# Mutations in a minibinder against arabinose 5-phosphate isomerase GutQ

Target, GutQ from Pseudomonadota: MRHGLNWRSGGEMTMSTLTTNRTIRDILLSPTDIPAMSARTLVKEALELMSAKRLGLACVIDDDGKLIGLFTDGDLRRLLLKSQKPISALFADDIITHARTEFTSVDRNMDIEEALKLLQDREIFDLPVLDENGRLEGVIHLHPALKELLVK

Starting binder: SYNAIIKYKSKKGNEVKMYFKKGGQAMIEFEKGILDLIVLKLNKDGTWLLAVLTKARKLRLKTFKTKEEAVKFILSLLEDEEIKKLFYETIKKN

A model of the two together, with the target as the first chain:
Amino acid sequence: MRHGLNWRSGGEMTMSTLTTNRTIRDILLSPTDIPAMSARTLVKEALELMSAKRLGLACVIDDDGKLIGLFTDGDLRRLLLKSQKPISALFADDIITHARTEFTSVDRNMDIEEALKLLQDREIFDLPVLDENGRLEGVIHLHPALKELLVK
Amino acid sequence: SYNAIIKYKSKKGNEVKMYFKKGGQAMIEFEKGILDLIVLKLNKDGTWLLAVLTKARKLRLKTFKTKEEAVKFILSLLEDEEIKKLFYETIKKN
């Protein structure tokens, strides 16, 4: 939905003209469609939700919806390789215990090409998208972002 | 939108879905093999962005000055001669 107003010039228009800004908002999965969870979610529950949503990251949010931690498939692999606990004990930990509190994020106005370069440069597969208050607005995933390069 | 969408399965069993826009922009989705997705996009400055994604989620971005250079690079990535020929003939038409 556009906020209206707009302008002027050529061709067609209503509002639009924002034609060429292919931004991540067009491919953004909402928090209800991604693995978003509270700090007290168990690791096992987080993995179940990641599997159900078919996404490789869990977003840990507080009561205000702010992103406070991120836990990825890579983080799980590193945890399993380093931990001396049996898997059943790891599964019973609160997810926040193992989530990273420092992570890369972007806002919904970022250009898709910039987002793809960031994913490539940081060798990551998913980016949380936050508003100016740090609240989780969604996640972008690499494959849909690439397909969006050609959608107009 | 796309001006052509082609789903093709070669005699070797390789299956692709190709999407073409007027002016030479294109996308190839691969069902099997190492590659997952190729995107060829025309930038505002007249250069051509090529994105190549593998099924191992490895992304490479490359920019070319001309469409011909980008197409030549894409052809070098396509190992199946039927798929290579189909892509070349279709992109040339656009």
């Amino acid at each position: 939905m556009r906020h209206g107003l707009n302008w002027r010039s050529g061709g067609e228009m209503t509002m639009s003209t924002l034609t060429t800004n292919r931004t991540i908002r067009d491919i953004l999965l909402s928090p209800t469609d991604i693995p978003a969870m509270s700090a007290r979610t168990l690791v096992k529950e987080a993995l179940e939700l990641m599997s159900a949503k078919r996404l490789g990251l869990a977003c840990v949010i507080d009561d205000d919806g702010k992103l406070i931690g991120l836990f990825t498939d890579g983080d799980l692999r590193r945890l399993l390789l380093k931990s001396q606990k049996p898997i059943s004990a790891l599964f019973a930990d609160d997810i926040i215990t193992h989530a990273r509190t420092e992570f890369t994020s972007v806002d919904r106005n970022m250009d898709i090409e910039e987002a793809l370069k960031l994913l490539q440069d940081r060798e990551i597969f998913d980016l949380p998208v936050l508003d100016e208050n740090g609240r989780l607005e969604g996640v972008i995933h690499l494959h849909p972002a690439l397909k969006e390069l050609l959608v107009k | 939108s796309y001006n052509a969408i082609i789903k093709y399965k070669s005699k070797k069993g390789n299956e692709v879905k190709m999407y073409f826009k007027k002016g030479g922009q294109a996308m190839i989705e691969f069902e099997k093999g190492i590659l997952d997705l190729i995107v060829l996009k025309l930038n505002k400055d007249g250069t051509w962005l090529l994105a190549v994604l593998t099924k191992a989620r490895k992304l490479r971005l490359k920019t070319f000055k001309t469409k011909e250079e980008a197409v030549k690079f894409i052809l070098s990535l396509l190992e199946d001669e039927e798929i290579k020929k189909l892509f070349y003939e279709t992109i040339k038409k656009n």

All structures and outcomes here were computed, and none was checked by experiment.

## The binder's sheet and flanking loops

Design 1 carried L78I, in a binder loop with no steady target contact. Predicted affinity was essentially unchanged, and the starting binder remained the running best. I78 made no steady contact either, which probably explains the tolerance.

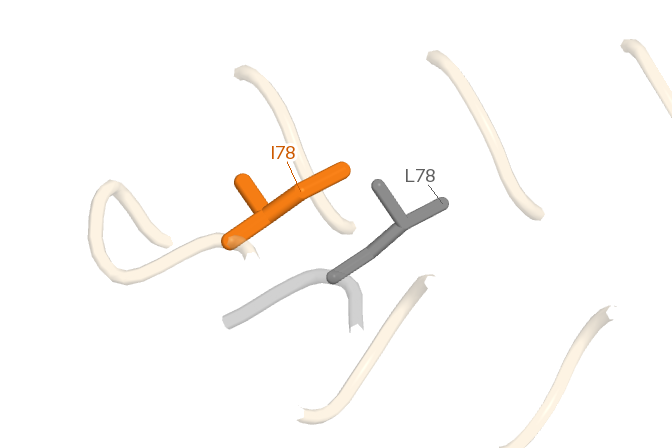
L78I, with the old side chain gray and the new one orange; target residues, blue in other close-ups, are too distant to appear. Dashes in these pictures mark polar contacts in a single prediction; the text follows the consensus of the predictions, so the two can differ.

Design 2 combined Y2F, L40R and L61M. Y2 and L40 grazed target L150, while L61, on strand 6, packed against target L116 and Q120 and made a backbone hydrogen bond to the latter. The modelled interface deteriorated sharply. No reliable pose emerged, so contacts could not identify the cause.

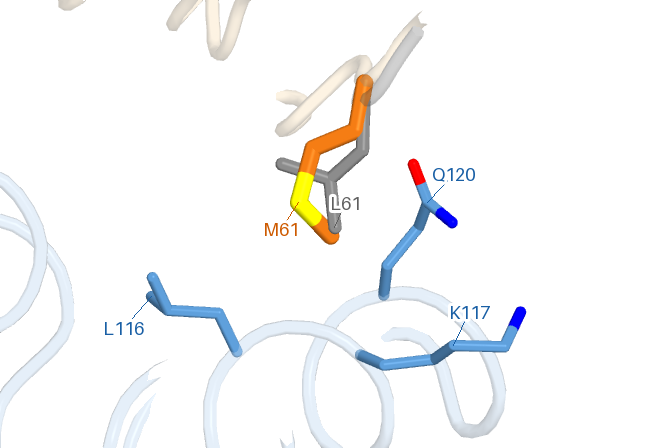
L61M, overlaid on the earlier pose, with target L116, K117 and Q120.

Design 3 introduced E29D, L37F and K41D. E29 and K41 formed salt bridges with target K147 and E113, respectively, and L37 lay against target H143 and L146. Predicted affinity fell steeply, and the binder could not be placed with confidence. D41 may have repelled target E113, although the shorter D29 or bulkier F37 could also have been responsible.

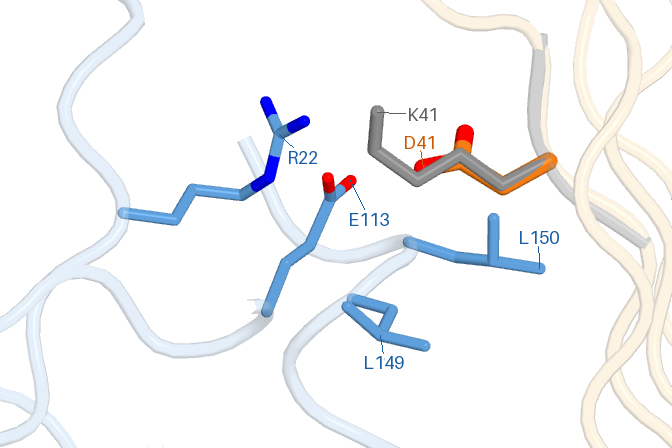
K41D, overlaid on the earlier pose, with target R22, E113, L149 and L150.

In design 4, Y2I, D36E and R60P altered residues that only brushed target L150 and V151, H143, and Q120, respectively. It ranked far lower, without a dependable pose. Proline lacks a backbone amide hydrogen and suits strands poorly, so P60 may have distorted strand 6.

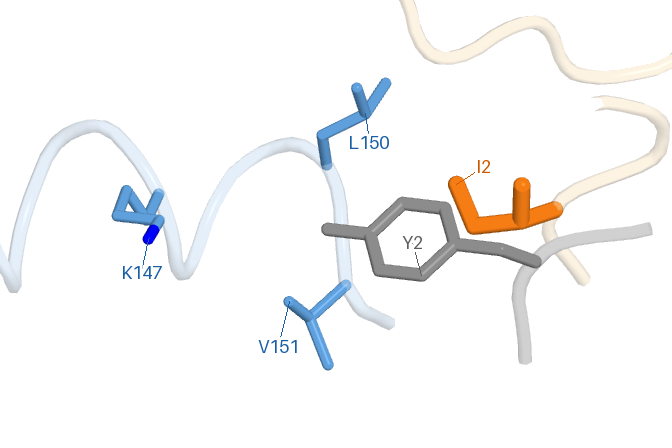
Y2I with target K147, L150 and V151.

## The surface around target L142, H143 and L146

Design 5 made the single mutation L37I, where strand 4 met target H143 and L146. The modelled interface improved, and this became the running best. I37 kept both partners, but the pose shifted: binder E29 and D36 gained hydrogen bonds to target H143, and E29 also packed against target K147. The β-branched isoleucine, well suited to strands, may have helped seat these polar neighbours.

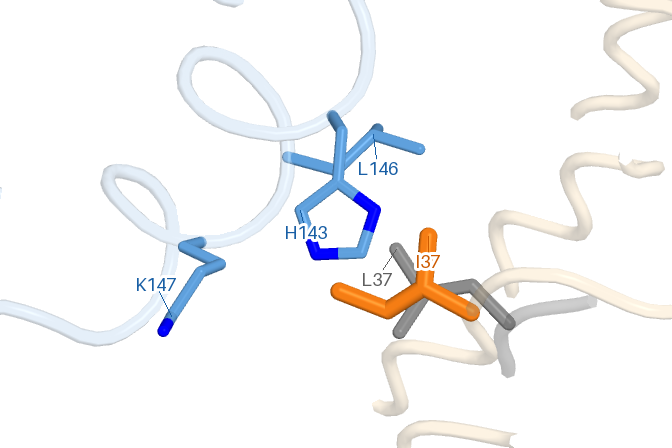
L37I with target H143, L146 and K147.

Design 6 changed strand 6 through R57E, L59H and R60H. R57 contacted target F125 and paired with target D126, L59 covered target L116 and L146, and R60 skimmed target Q120. The combination was expected to reduce affinity greatly and gave no trustworthy pose. Repulsion from target D126 and a polar histidine among leucines were both plausible causes.

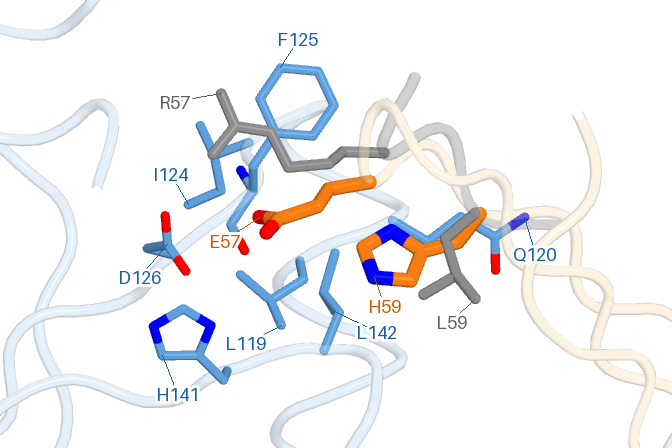
L59H and R57E, overlaid on the earlier pose, with target residues including Q120, F125, D126 and L142.

Design 7 tested L53F on strand 5, where leucine rested against target L142, H143 and L146. Predicted affinity fell. F53 retained the two leucine contacts but lost the histidine, suggesting that a rigid ring fitted this site less well.

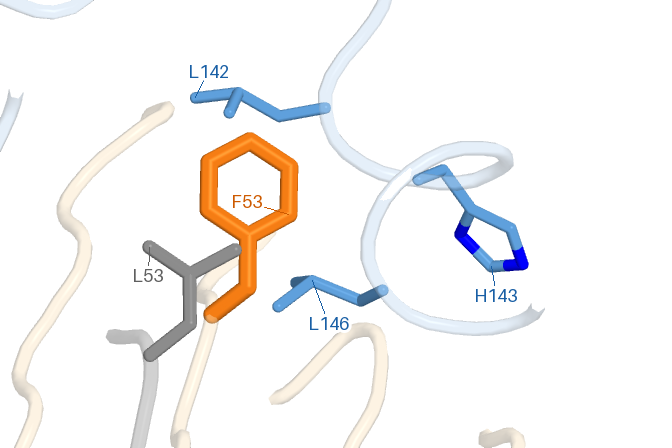
L53F with target L142, H143 and L146.

## From target E113 across to L150

Design 8 combined N43R, L59F and K85E. N43 lightly touched target E113, L59 packed against target L116 and L146, and K85, on helix 2, had no steady partner. It ranked higher, and all three mutations were carried forward. R43 formed a salt bridge with target E113 as binder K41 lost its own, and F59 extended its packing to target Q120 and L142. In the shifted pose, binder E29 lost its hydrogen bond to target H143. Fuller coverage of the hydrophobic patch by F59 was a plausible benefit, though no mutation was isolated.

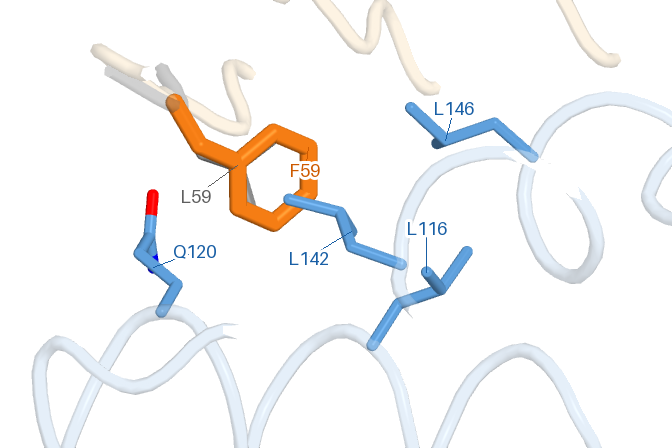
L59F, with the old binder overlaid on the new pose, beside target L116, Q120, L142 and L146.

Design 9 carried E29Q, K41R and R57L. E29 paired with target K147, K41 lay along target L149 and L150, and R57 leaned on target F125. The modelled interface deteriorated. Q29 scarcely reached target K147, and R41 left target L150 and sat near the like-charged target R22, while L57 kept its predecessor's contact. The lost salt bridge and new repulsion may both have contributed.

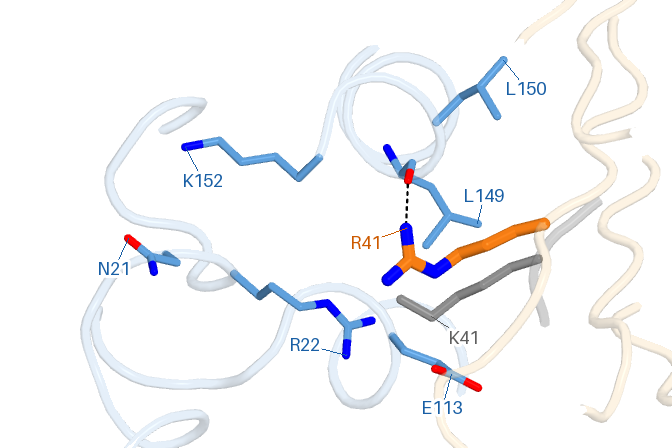
K41R with target residues including R22, E113, L149 and L150.

Design 10 introduced L53W at the leucine contacting target L142, H143 and L146. Predicted affinity fell sharply, and no reliable pose was found. Together with the milder loss for phenylalanine, this suggested that the site had little room for larger side chains.

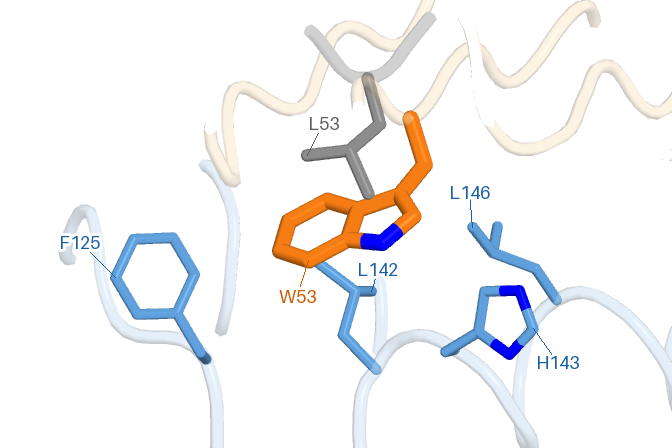
L53W with target F125, L142, H143 and L146.

In design 11, R43K replaced the arginine paired with target E113. It ranked about level with the running best and was not kept. K43 only grazed that glutamate, implying that this salt bridge contributed little by itself.

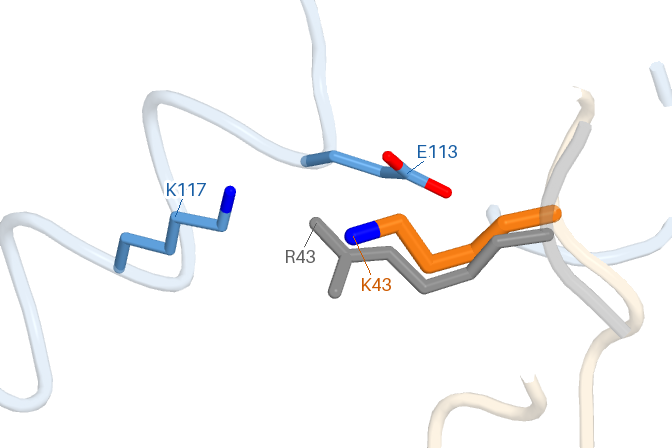
R43K with target E113 and K117.

## Strand 6 and the target's N-terminal segment

Design 12 combined A4K, T63L and L78I, all at positions without steady target contacts. Predicted affinity rose, making this the running best. The pose shifted and L63 packed against target M13, whereas K4 and I78 found no partner. Since L78I alone had been neutral, the new hydrophobic contact was the likeliest explanation, although A4K could not be excluded.

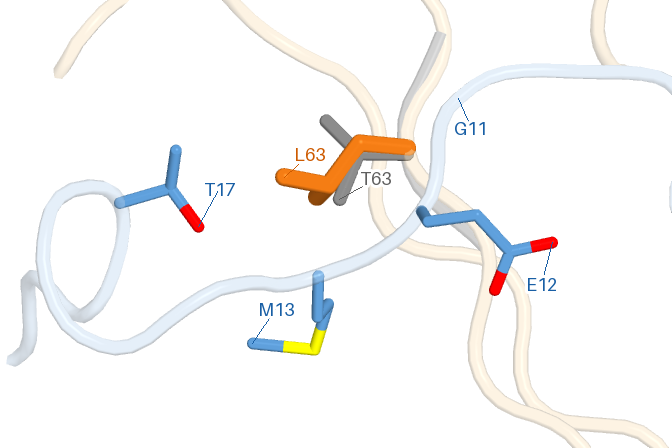
T63L, with the old binder overlaid on the new pose, beside target G11, E12, M13 and T17.

Design 13 introduced R43Q, K44L and F59I. R43 paired with target E113, K44 brushed target N21, and F59 spanned target L116, Q120, L142 and L146. It ranked lower. Q43 hydrogen-bonded to target E113, L44 had no steady contact, and I59 reached only target L116 and L146. Binder Y2 and L53 also lost packing contacts. Given the tolerance of R43K, reduced hydrophobic coverage seemed a likelier cause than the missing salt bridge.

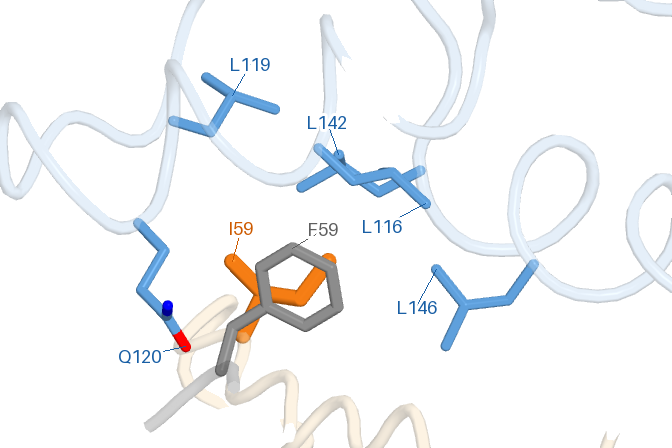
F59I with target L116, L119, Q120, L142 and L146.

Design 14 carried N3T, K62Y and F73K. N3 had no steady partner, K62 bonded to the backbone of target W7 and paired with target E12, and F73, on helix 1, touched target S9. Predicted affinity held steady, and the running best was retained. Y62 packed against target S9, while T3 and K73 made no lasting contact. The lost interactions were apparently dispensable or offset.

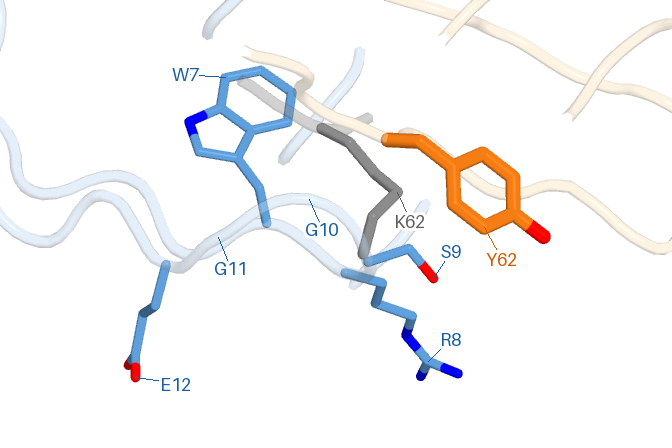
K62Y with target W7 through E12.

Design 15 combined L63D, K67R and F73K. L63 contacted target M13, K67 lacked a steady contact, and F73 met target S9. These mutations were expected to reduce affinity. None of the new residues engaged the target steadily. Because F73K had been tolerated in design 14, albeit with other mutations, replacing the leucine beside target M13 with a carboxylate was the more probable cause.

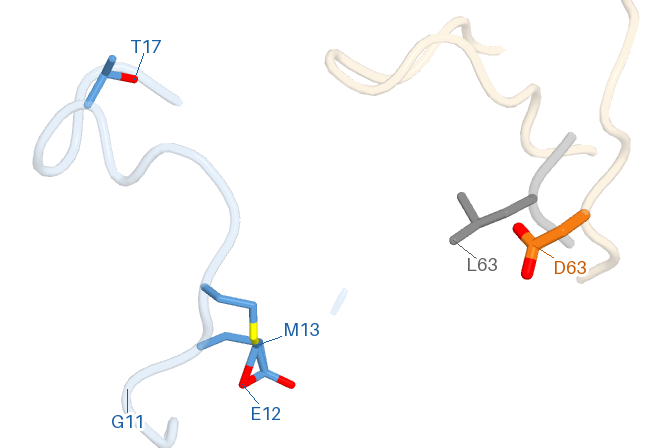
L63D with target G11, E12, M13 and T17.

Design 16 made only F73L, at the contact with target S9. The modelled interface was about as good as before, and the mutation was not adopted. L73 skimmed target N6 and S9, while binder F64 gained packing against that serine, perhaps compensating.

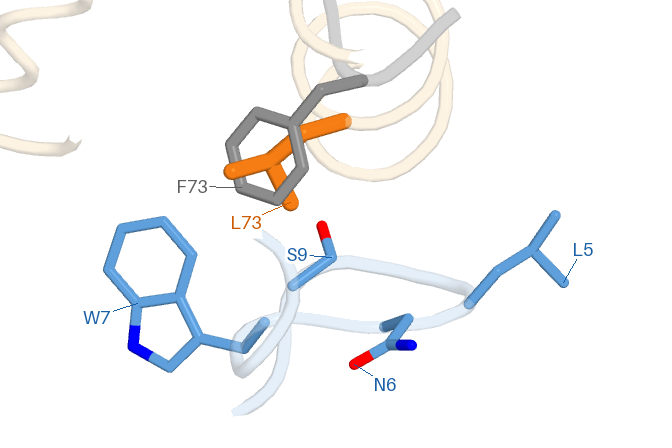
F73L with target L5, N6, W7 and S9.

Design 17 introduced V39E, R60K and L61I. V39 sat against target L146, L149 and L150, R60 against target W7, and L61 against target M13, L116, K117 and Q120. It ranked far lower and could not be placed reliably. Burying E39 among leucines would probably be costly, although the strand 6 mutations may have added to the loss.

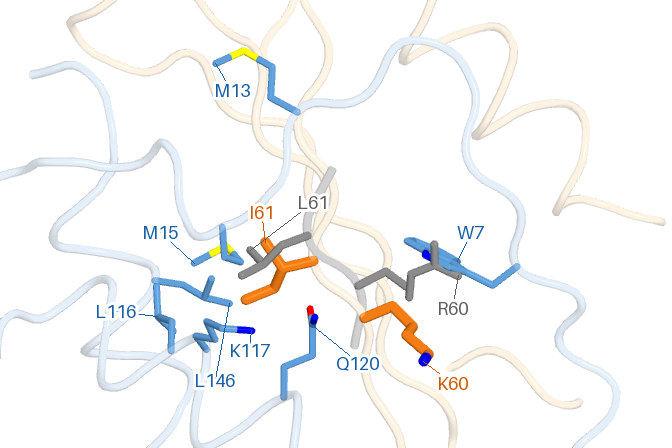
L61I and R60K with target residues including W7, M13, L116, K117 and Q120.

## The interface as a whole

Design 12 was the overall best and ranked far higher than the starting binder. It carried A4K, L37I, N43R, L59F, T63L, L78I and K85E.

Final binder: SYNKIIKYKSKKGNEVKMYFKKGGQAMIEFEKGILDIIVLKLRKDGTWLLAVLTKARKFRLKLFKTKEEAVKFILSLIEDEEIKELFYETIKKN

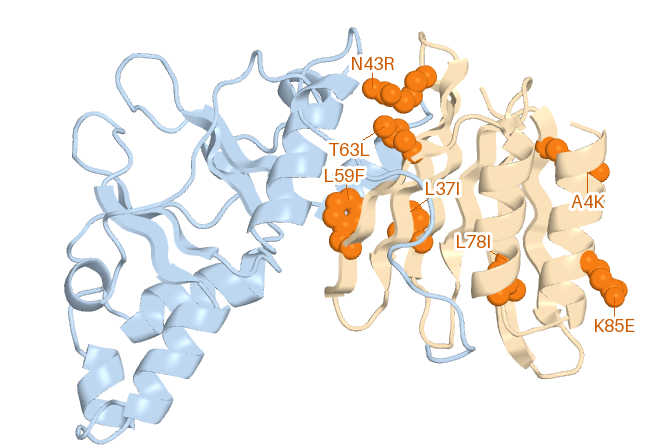
The final complex, with the target pale blue, the binder pale orange and side chains that differ from the start as orange spheres.

The predictions favored a hydrophobic sheet face covering target L116, L142, L146, L149 and L150. On the binder, single mutations supported isoleucine over leucine at 37 and leucine over aromatic residues at 53. Combined mutations pointed less directly to phenylalanine at 59, a small nonpolar residue at 39, leucine at 61, and leucine at 63 to reach target M13. Around this core, they favored keeping binder E29 opposite target K147 and binder K41 along target L149 and L150, whereas binder positions 43, 62, 73 and 78 tolerated some change.

The features to avoid, by these predictions, were bulky rings at binder position 53 and, less certainly, acidic residues at 39, 41, 57 or 63, a polar or smaller side chain at 59, and proline within strand 6.